# Substitutions in a minibinder against an Enorma SWIM zinc finger protein

The target was a SWIM zinc finger family protein from Enorma, and the sequence used may be a single domain of it. Its site was a largely hydrophobic surface of helices and loops, bordered by charged residues. All outcomes here were judged from interfaces in computed structures, and none was measured.

Target sequence: MKNLRPVGKGAFDAEVEGSANLPYTVHVDTAHVRQSYCDCPHAAGTRRICKHMVATVFAAYPQQIDAFKWEVEQAELEYKREEEAHRAELVRYVNSLKKGELRKALLDALIELEERRDRWW

Starting binder, 93 residues: SSKKEREYRLQLAKLKIDVYEAFFKNIDKDQDKIKRALLRLLKLLEKNSKKKKYKKKYKKLIKKLKKLKFGPDADEIMFIILIKILKIVEAEQ

Co-folded model of the target and the binder:
């Protein structure tokens, strides 16, 4: 998407990449949706909503869809790191246990696994 | 807490992307997928809205979307609902 710009009260213009070699010209009027248009084959000369109009609206509100994709990616990476850190913490905990403590922890875990399996059966 | 706020921001971002992809993949195709994506986003927004006036607006859109009959006009109606969601989110900030 290129040149997202406001062109009136609640209206936006943009050029959106499509299946053609040149980008499609898009106009979205958020107050009067039927005055929206795109020169793509699906919407040109019609009142149909096309994916290029959708892309334009998302870019206008909150302005950058790529920023949202980046936020999701960063949050997923952070979730992965937290999961890895938690697993590492569990490994350190297990490695700190003496033989008797380890046997007890293992028994307690096996009992809990059986209880969970029985709940789902 | 900061963990709960981060989890909300993550889930909100994911549902916004899901709505974008649902429209992109399913306009003129599977209207139910678009509707379901919009409902998930609206329910999250309604649950986490801090002001009663915005909660009420989200609830109204949820009702309208649940009553939506699929057909030739449904894509336009769901696109209008999307625009209203984005305007409410902007006004709430």
């Amino acid at each position: 998407m290129k040149n997202l710009r406001p062109v009136g009260k609640g209206a936006f213009d943009a050029e959106v990449e499509g299946s053609a070699n040149l980008p499609y010209t898009v106009h979205v009027d958020t107050a009067h949706v039927r005055q929206s248009y795109c020169d793509c084959p699906h919407a040109a000369g019609t009142r149909r909503i096309c994916k290029h109009m959708v892309a334009t609206v998302f870019a206008a509100y909150p302005q950058q869809i790529d920023a949202f994709k980046w936020e999701v990616e960063q949050a997923e990476l952070e979730y992965k790191r937290e999961e890895e850190a938690h697993r590492a913490e569990l490994v350190r905990y297990v490695n700190s246990l003496k033989k008797g403590e380890l046997r007890k922890a293992l028994l307690d875990a096996l009992i809990e696994l059986e209880e969970r399996r029985d709940r789902w059966w | 807490s900061s963990k709960k706020e981060r989890e909300y921001r993550l889930q909100l971002a994911k549902l916004k992307i899901d709505v974008y992809e649902a429209f992109f993949k399913n306009i003129d195709k599977d209207q139910d997928k678009i509707k379901r994506a919009l409902l998930r986003l609206l329910k999250l927004l309604e649950k986490n809205s801090k002001k009663k006036k915005y909660k009420k607006k989200y609830k109204k859109l949820i009702k309208k979307l649940k009553k939506l009959k699929f057909g030739p006009d449904a894509d336009e109606i769901m696109f209008i609902i999307l625009i209203k969601i984005l305007k409410i989110v902007e006004a709430e900030q």

The starting binder met the target mainly through its first and fourth helices. On helix 1, Ile17 lay against target Ile65, Phe68 and Lys69, and Tyr20 against target Val54, Ala55, Phe58 and Ile65. On helix 4, Phe79 covered a nonpolar patch around target Met53. Each trial was compared with the parent sequence, meaning the best design up to that point. Substitutions always refer to the binder.

## Trial 1: L10A

L10A left predicted binding about the same. On binder helix 1, Leu10 had rested against target Val72 and Ala75, whereas the shorter alanine made no lasting contact. The salt bridge from binder Arg9 to target Glu71 also disappeared, suggesting that these contacts contributed little in the starting design. The substitution was not kept.

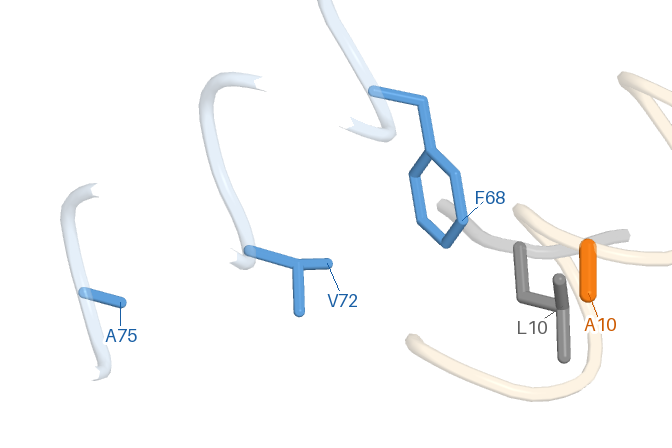
L10A beside target Phe68, Val72 and Ala75, with the old side chain in gray, the new one in orange and target residues in blue. Dashes in these pictures mark polar contacts in a single prediction; the text goes by what most predictions agree on, which may be fewer bonds.

## Trial 2: F79E

With F79E, predicted binding was weaker. Binder Phe79, on helix 4, had nestled among target Val33, Ile49, Met53, Val54 and Val57, and the glutamate variant could not be placed reliably on the target. A charged carboxylate is costly to bury among nonpolar side chains, which probably disfavored this arrangement. Phenylalanine stayed.

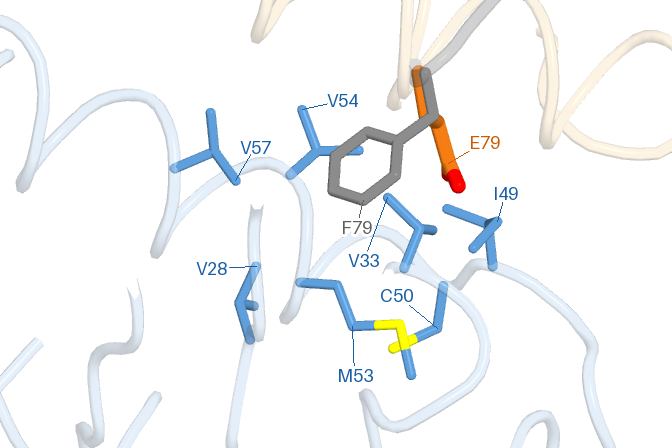
F79E laid onto the parent sequence's pose, among target Val28, Val33, Ile49, Cys50, Met53, Val54 and Val57.

## Trial 3: R6N

R6N made no appreciable difference to predicted binding and was set aside. Arg6, early in binder helix 1, had formed a salt bridge with target Glu82, while the neutral asparagine found no regular partner. Binder Arg9 again lost target Glu71. Exposed ion pairs often add little because water competes for both charges, which may have applied here.

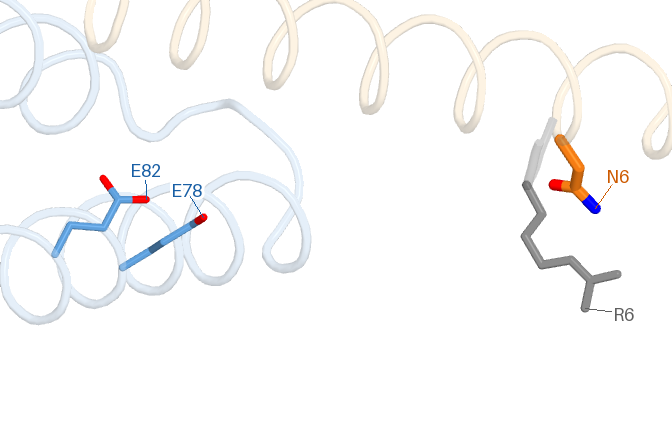
R6N with target Glu78 and Glu82.

## Trial 4: L12Y

L12Y brought a predicted gain, and the variant became the parent sequence. Neither leucine nor tyrosine at this helix 1 position touched the target consistently. In the new pose, however, binder Asp73 and Glu76 formed salt bridges with target Arg47. The effect may have been indirect, since contacts at the substituted position did not explain it.

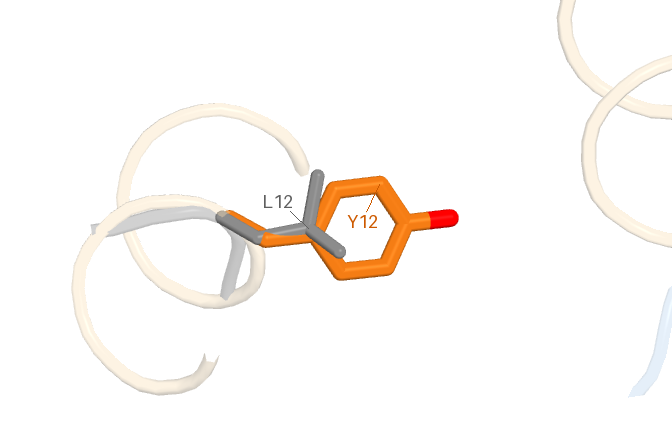
L12Y with the old binder laid onto the new pose and no target residue near enough to draw.

## Trial 5: F79E

F79E, now made alongside binder Tyr12, left predicted binding essentially unchanged. Phe79 had contacted target Val28, Val33, Ile49, Met53, Val54 and Val57. The variant docked differently, with its Glu79 against target Val54 and Phe58. The rearrangement may have spared the charge from burial, so the result was no evidence that the original patch accepted glutamate. The parent sequence was retained.

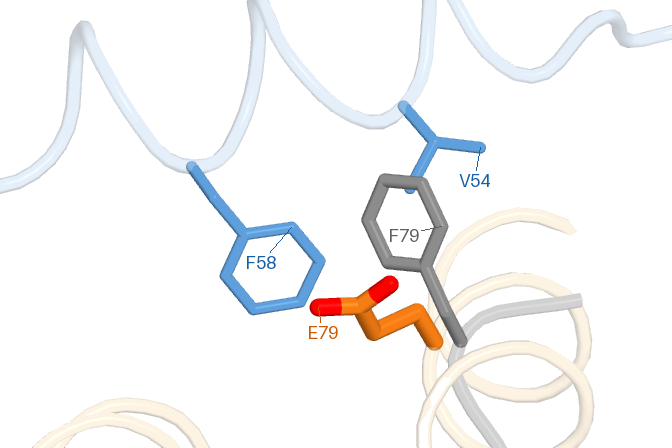
F79E with target Val54 and Phe58, the old binder laid onto the new pose.

## Trial 6: I17Q+E76D

The pair I17Q+E76D was roughly neutral for predicted binding and was not carried forward. On helix 1, Ile17 had touched only target Ile65 in this parent sequence, and glutamine gave that up. On helix 4, Glu76 had formed salt bridges with target Arg34 and Arg47, which the shorter aspartate merely grazed. Binder Tyr20 gained target Val54, possibly offsetting the losses, but the effects of the two substitutions could not be separated.

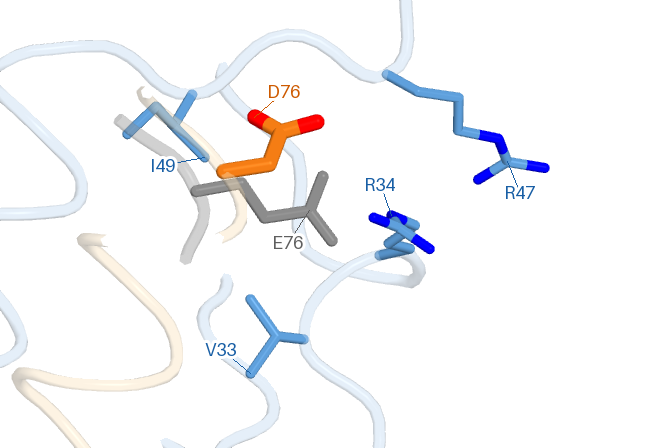
E76D with target Val33, Arg34, Arg47 and Ile49.

## Trial 7: Y20I

Y20I was predicted to destabilize the complex severely. Tyr20 on binder helix 1 had lain against target Ala55 and Phe58, and with isoleucine no dependable binding arrangement emerged. Isoleucine is hydrophobic but shorter and branched, so the position probably needed the reach or flat face of the ring. Tyrosine was retained.

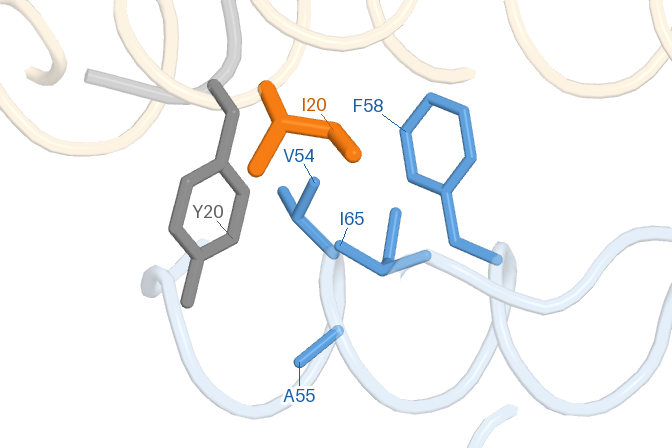
Y20I with target Val54, Ala55, Phe58 and Ile65.

## Trial 8: K16M

Predicted binding was stronger with K16M, which joined the parent sequence. Lys16 on binder helix 1 had only brushed target Phe58 and Gln63, while methionine settled against both and against target Phe68. A flexible, uncharged side chain plausibly suited these aromatic neighbors better. Elsewhere, binder Lys14 reached target Val72 and binder Glu21 formed a salt bridge with target Lys69, although the bridge from binder Asp73 to target Arg47 was lost.

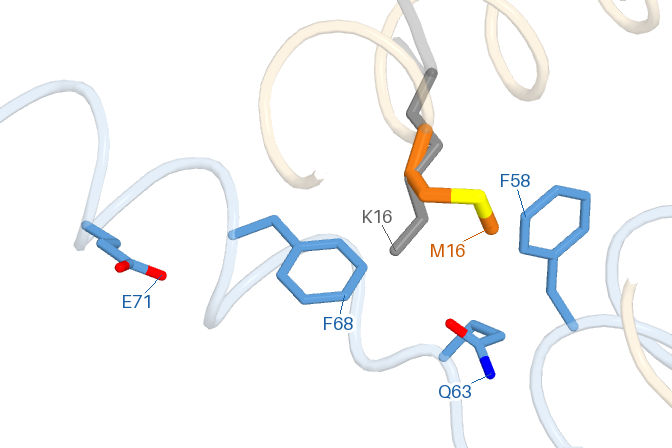
K16M with target Phe58, Gln63, Phe68 and Glu71.

## Trial 9: I17W

I17W produced a predicted loss and was dropped. Binder Ile17 had by now been sitting against target Phe68 and Lys69, but tryptophan held no persistent contact. Its helix 1 neighbors also suffered: Tyr12 lost a hydrogen bond to target Gln63, Lys14 left target Val72, and Met16 left target Phe68. The bulky indole may have kept the helices from approaching closely.

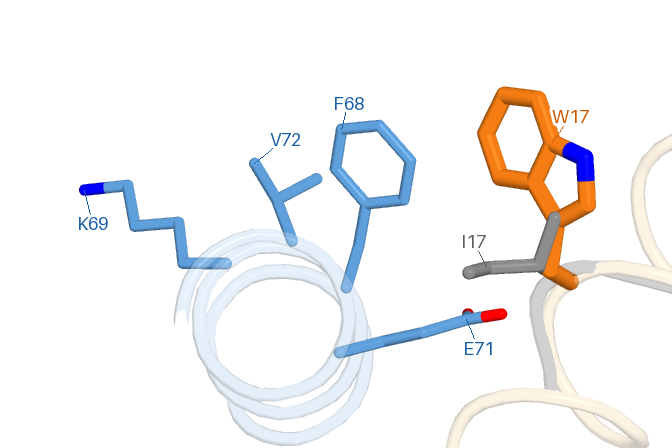
I17W with target Phe68, Lys69, Glu71 and Val72.

## Trial 10: I80T+K87A

Together, I80T+K87A were predicted to stabilize the complex, and both helix 4 substitutions were carried forward. Thr80 preserved isoleucine's contact with target Val33. Ala87 gave up lysine's hydrogen bond to target Thr30 and its contact with target Tyr61. Meanwhile, binder Met16 reached target Tyr61, binder Ile27 exchanged target Cys50 for Lys51, and binder Glu76 gained target Ile49. Smaller side chains may have let the binder settle differently, though neither substitution was tested alone.

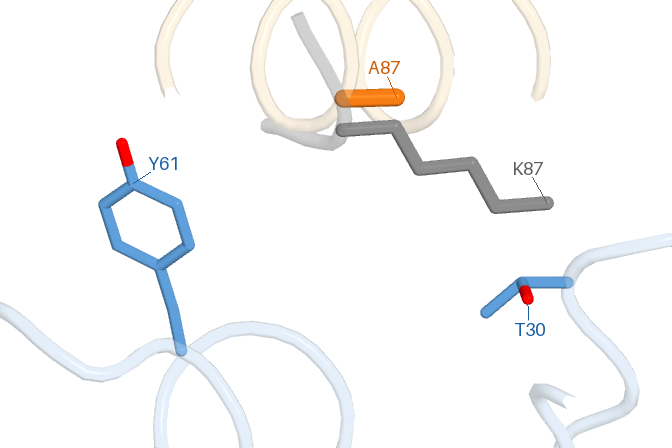
K87A with target Thr30 and Tyr61.

## Trial 11: E90Q

Predicted binding became much weaker with E90Q, so glutamate stayed. Near the end of binder helix 4, Glu90 had leaned on target Tyr61 and Pro62, and glutamine kept only Tyr61. The contacts just gained by binder Met16, Ile27 and Glu76 also vanished. Removing the charge may have shifted the binder, but no salt bridge at this position accounted for so large an effect.

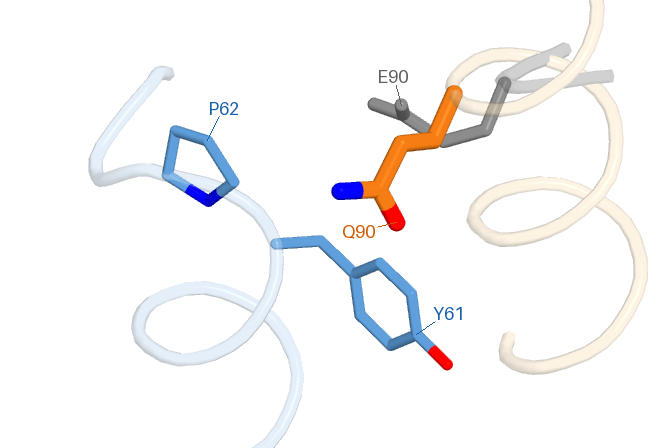
E90Q with target Tyr61 and Pro62.

## Trial 12: I17E

I17E caused a large predicted loss and was discarded. Glutamate kept neither of isoleucine's contacts with target Phe68 and Lys69, and binder Lys14 and Met16 parted from target Val72 and Tyr61, respectively. Despite the nearby lysine, no salt bridge formed at position 17. This part of the target seemed to favor nonpolar packing over an opposite charge.

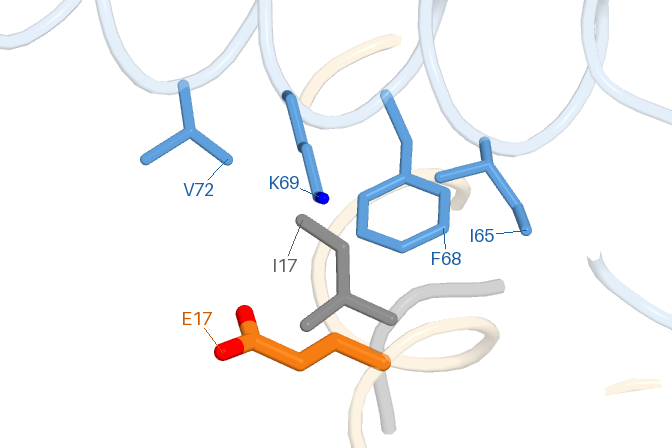
I17E with target Ile65, Phe68, Lys69 and Val72.

## Trial 13: Y12K+D18E

Y12K+D18E, both on helix 1, made predicted binding far weaker and were not kept. In this parent sequence, binder Tyr12 hydrogen-bonded to target Tyr61 and rested on target Phe68, whereas lysine only skimmed target Gln63. Binder position 18 had no regular target contact with either acid. The contacts pointed to the missing tyrosine, although this trial alone could not establish that.

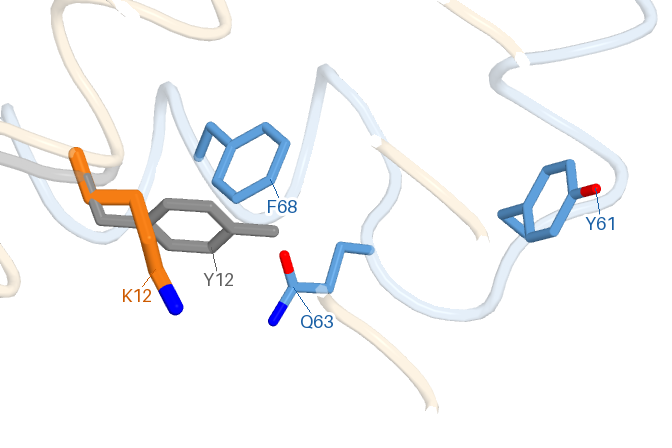
Y12K with target Tyr61, Gln63 and Phe68.

## Trial 14: E21N

A large predicted loss followed E21N, and the parent sequence stood. Glu21 on binder helix 1 had made only glancing contact with target Lys69, and asparagine made no steady contact at all. Binder Met16 lost target Tyr61, and binder Ile27 slipped from target Lys51 to Cys50. Longer-range attraction to the lysine may have mattered, but the direct contact was too slight to explain the result.

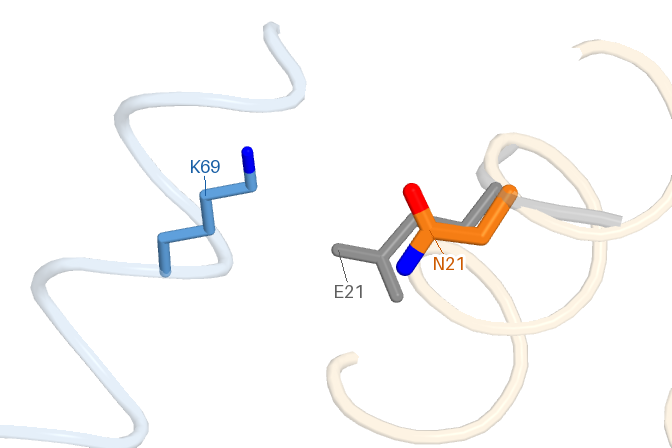
E21N with target Lys69.

## Trial 15: Y12L

The reversion Y12L was predicted to destabilize the complex greatly and was not adopted. Leucine replaced neither the hydrogen bond to target Tyr61 nor the packing against target Phe68, and binder Met16 also lost target Tyr61. Hydrophobicity alone therefore appeared insufficient at binder position 12, where tyrosine offered both a ring and a hydroxyl.

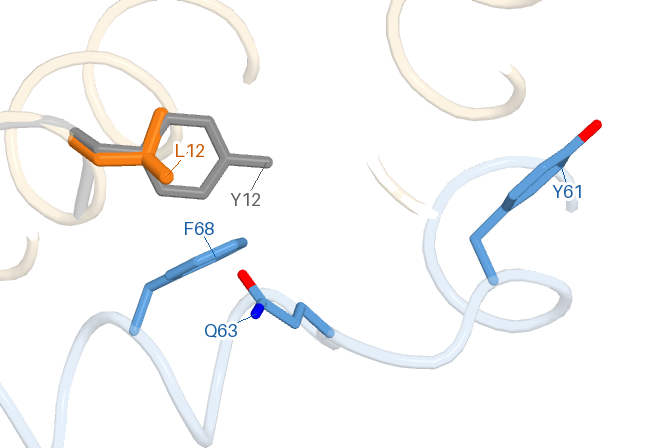
Y12L with target Tyr61, Gln63 and Phe68.

## Trial 16: A13L+T80Y

With A13L+T80Y, predicted binding was much weaker, and neither substitution was kept. On helix 1, Leu13 extended alanine's contact with target Phe68 to target Glu71 and Val72. On helix 4, Tyr80 touched target Val33 as threonine had. New salt bridges formed, yet binder Leu10, Tyr12 and Met16 lost target Ala75, Phe68 and Tyr61, respectively. Added bulk at either position may have displaced more useful packing.

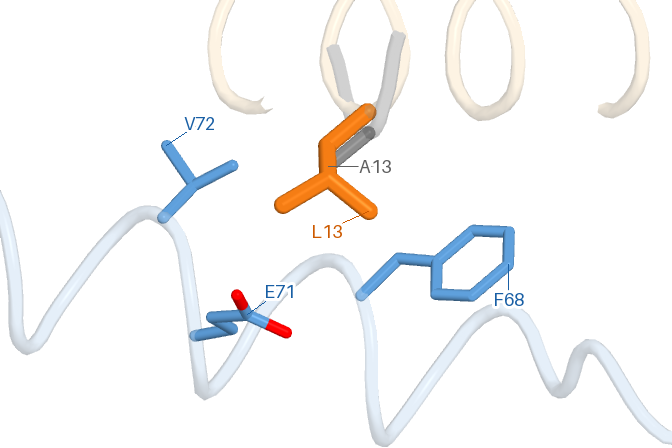
A13L with target Phe68, Glu71 and Val72.

## Trial 17: D18E

D18E alone left predicted binding about level, and the parent sequence was unchanged. Neither acid at this helix 1 position engaged the target steadily, and the only contact gained was between binder Ile27 and target Cys50. This made Y12K the likely cause of the predicted loss in trial 13.

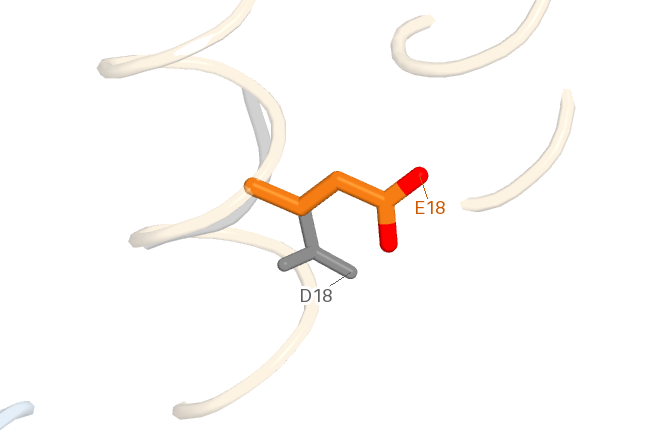
D18E, with no target residue near enough to draw.

## The best design: L12Y+K16M+I80T+K87A

The best design came from trial 10. Its predicted binding was far stronger than that of the starting binder, and its interface was modelled with confidence.

Final sequence: SSKKEREYRLQYAKLMIDVYEAFFKNIDKDQDKIKRALLRLLKLLEKNSKKKKYKKKYKKLIKKLKKLKFGPDADEIMFTILIKILAIVEAEQ

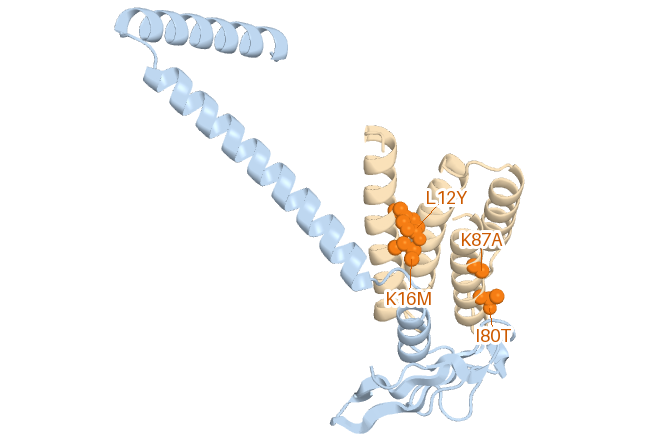
The whole final complex, with the target in pale blue, the binder in pale orange and the side chains of L12Y+K16M+I80T+K87A as orange spheres.

## What the target wanted from a binder

On binder helix 1, the predictions favored aromatic and nonpolar side chains facing target Phe58, Tyr61 and Phe68. That meant tyrosine at 12 for packing and a hydrogen bond, flexible methionine at 16, moderately sized isoleucine at 17, and the tyrosine ring at 20. On helix 4, they favored Phe79 in the patch around target Val33, Met53 and Val57, along with the smaller pair Thr80 and Ala87. They also favored keeping binder Glu21 and Glu90, for reasons the contacts left unclear.

The predictions argued against leucine or lysine at binder position 12, tryptophan or glutamate at 17, isoleucine at 20, and enlarging 13 and 80 together. Glutamine at 17 was tolerated only as tested, in an earlier pose and alongside E76D, while glutamate at 79 either weakened predicted binding or changed the pose. Every large predicted loss from the best design also separated binder Met16 from target Tyr61, which suggested preserving the fit around the target's aromatic residues before adding contacts elsewhere.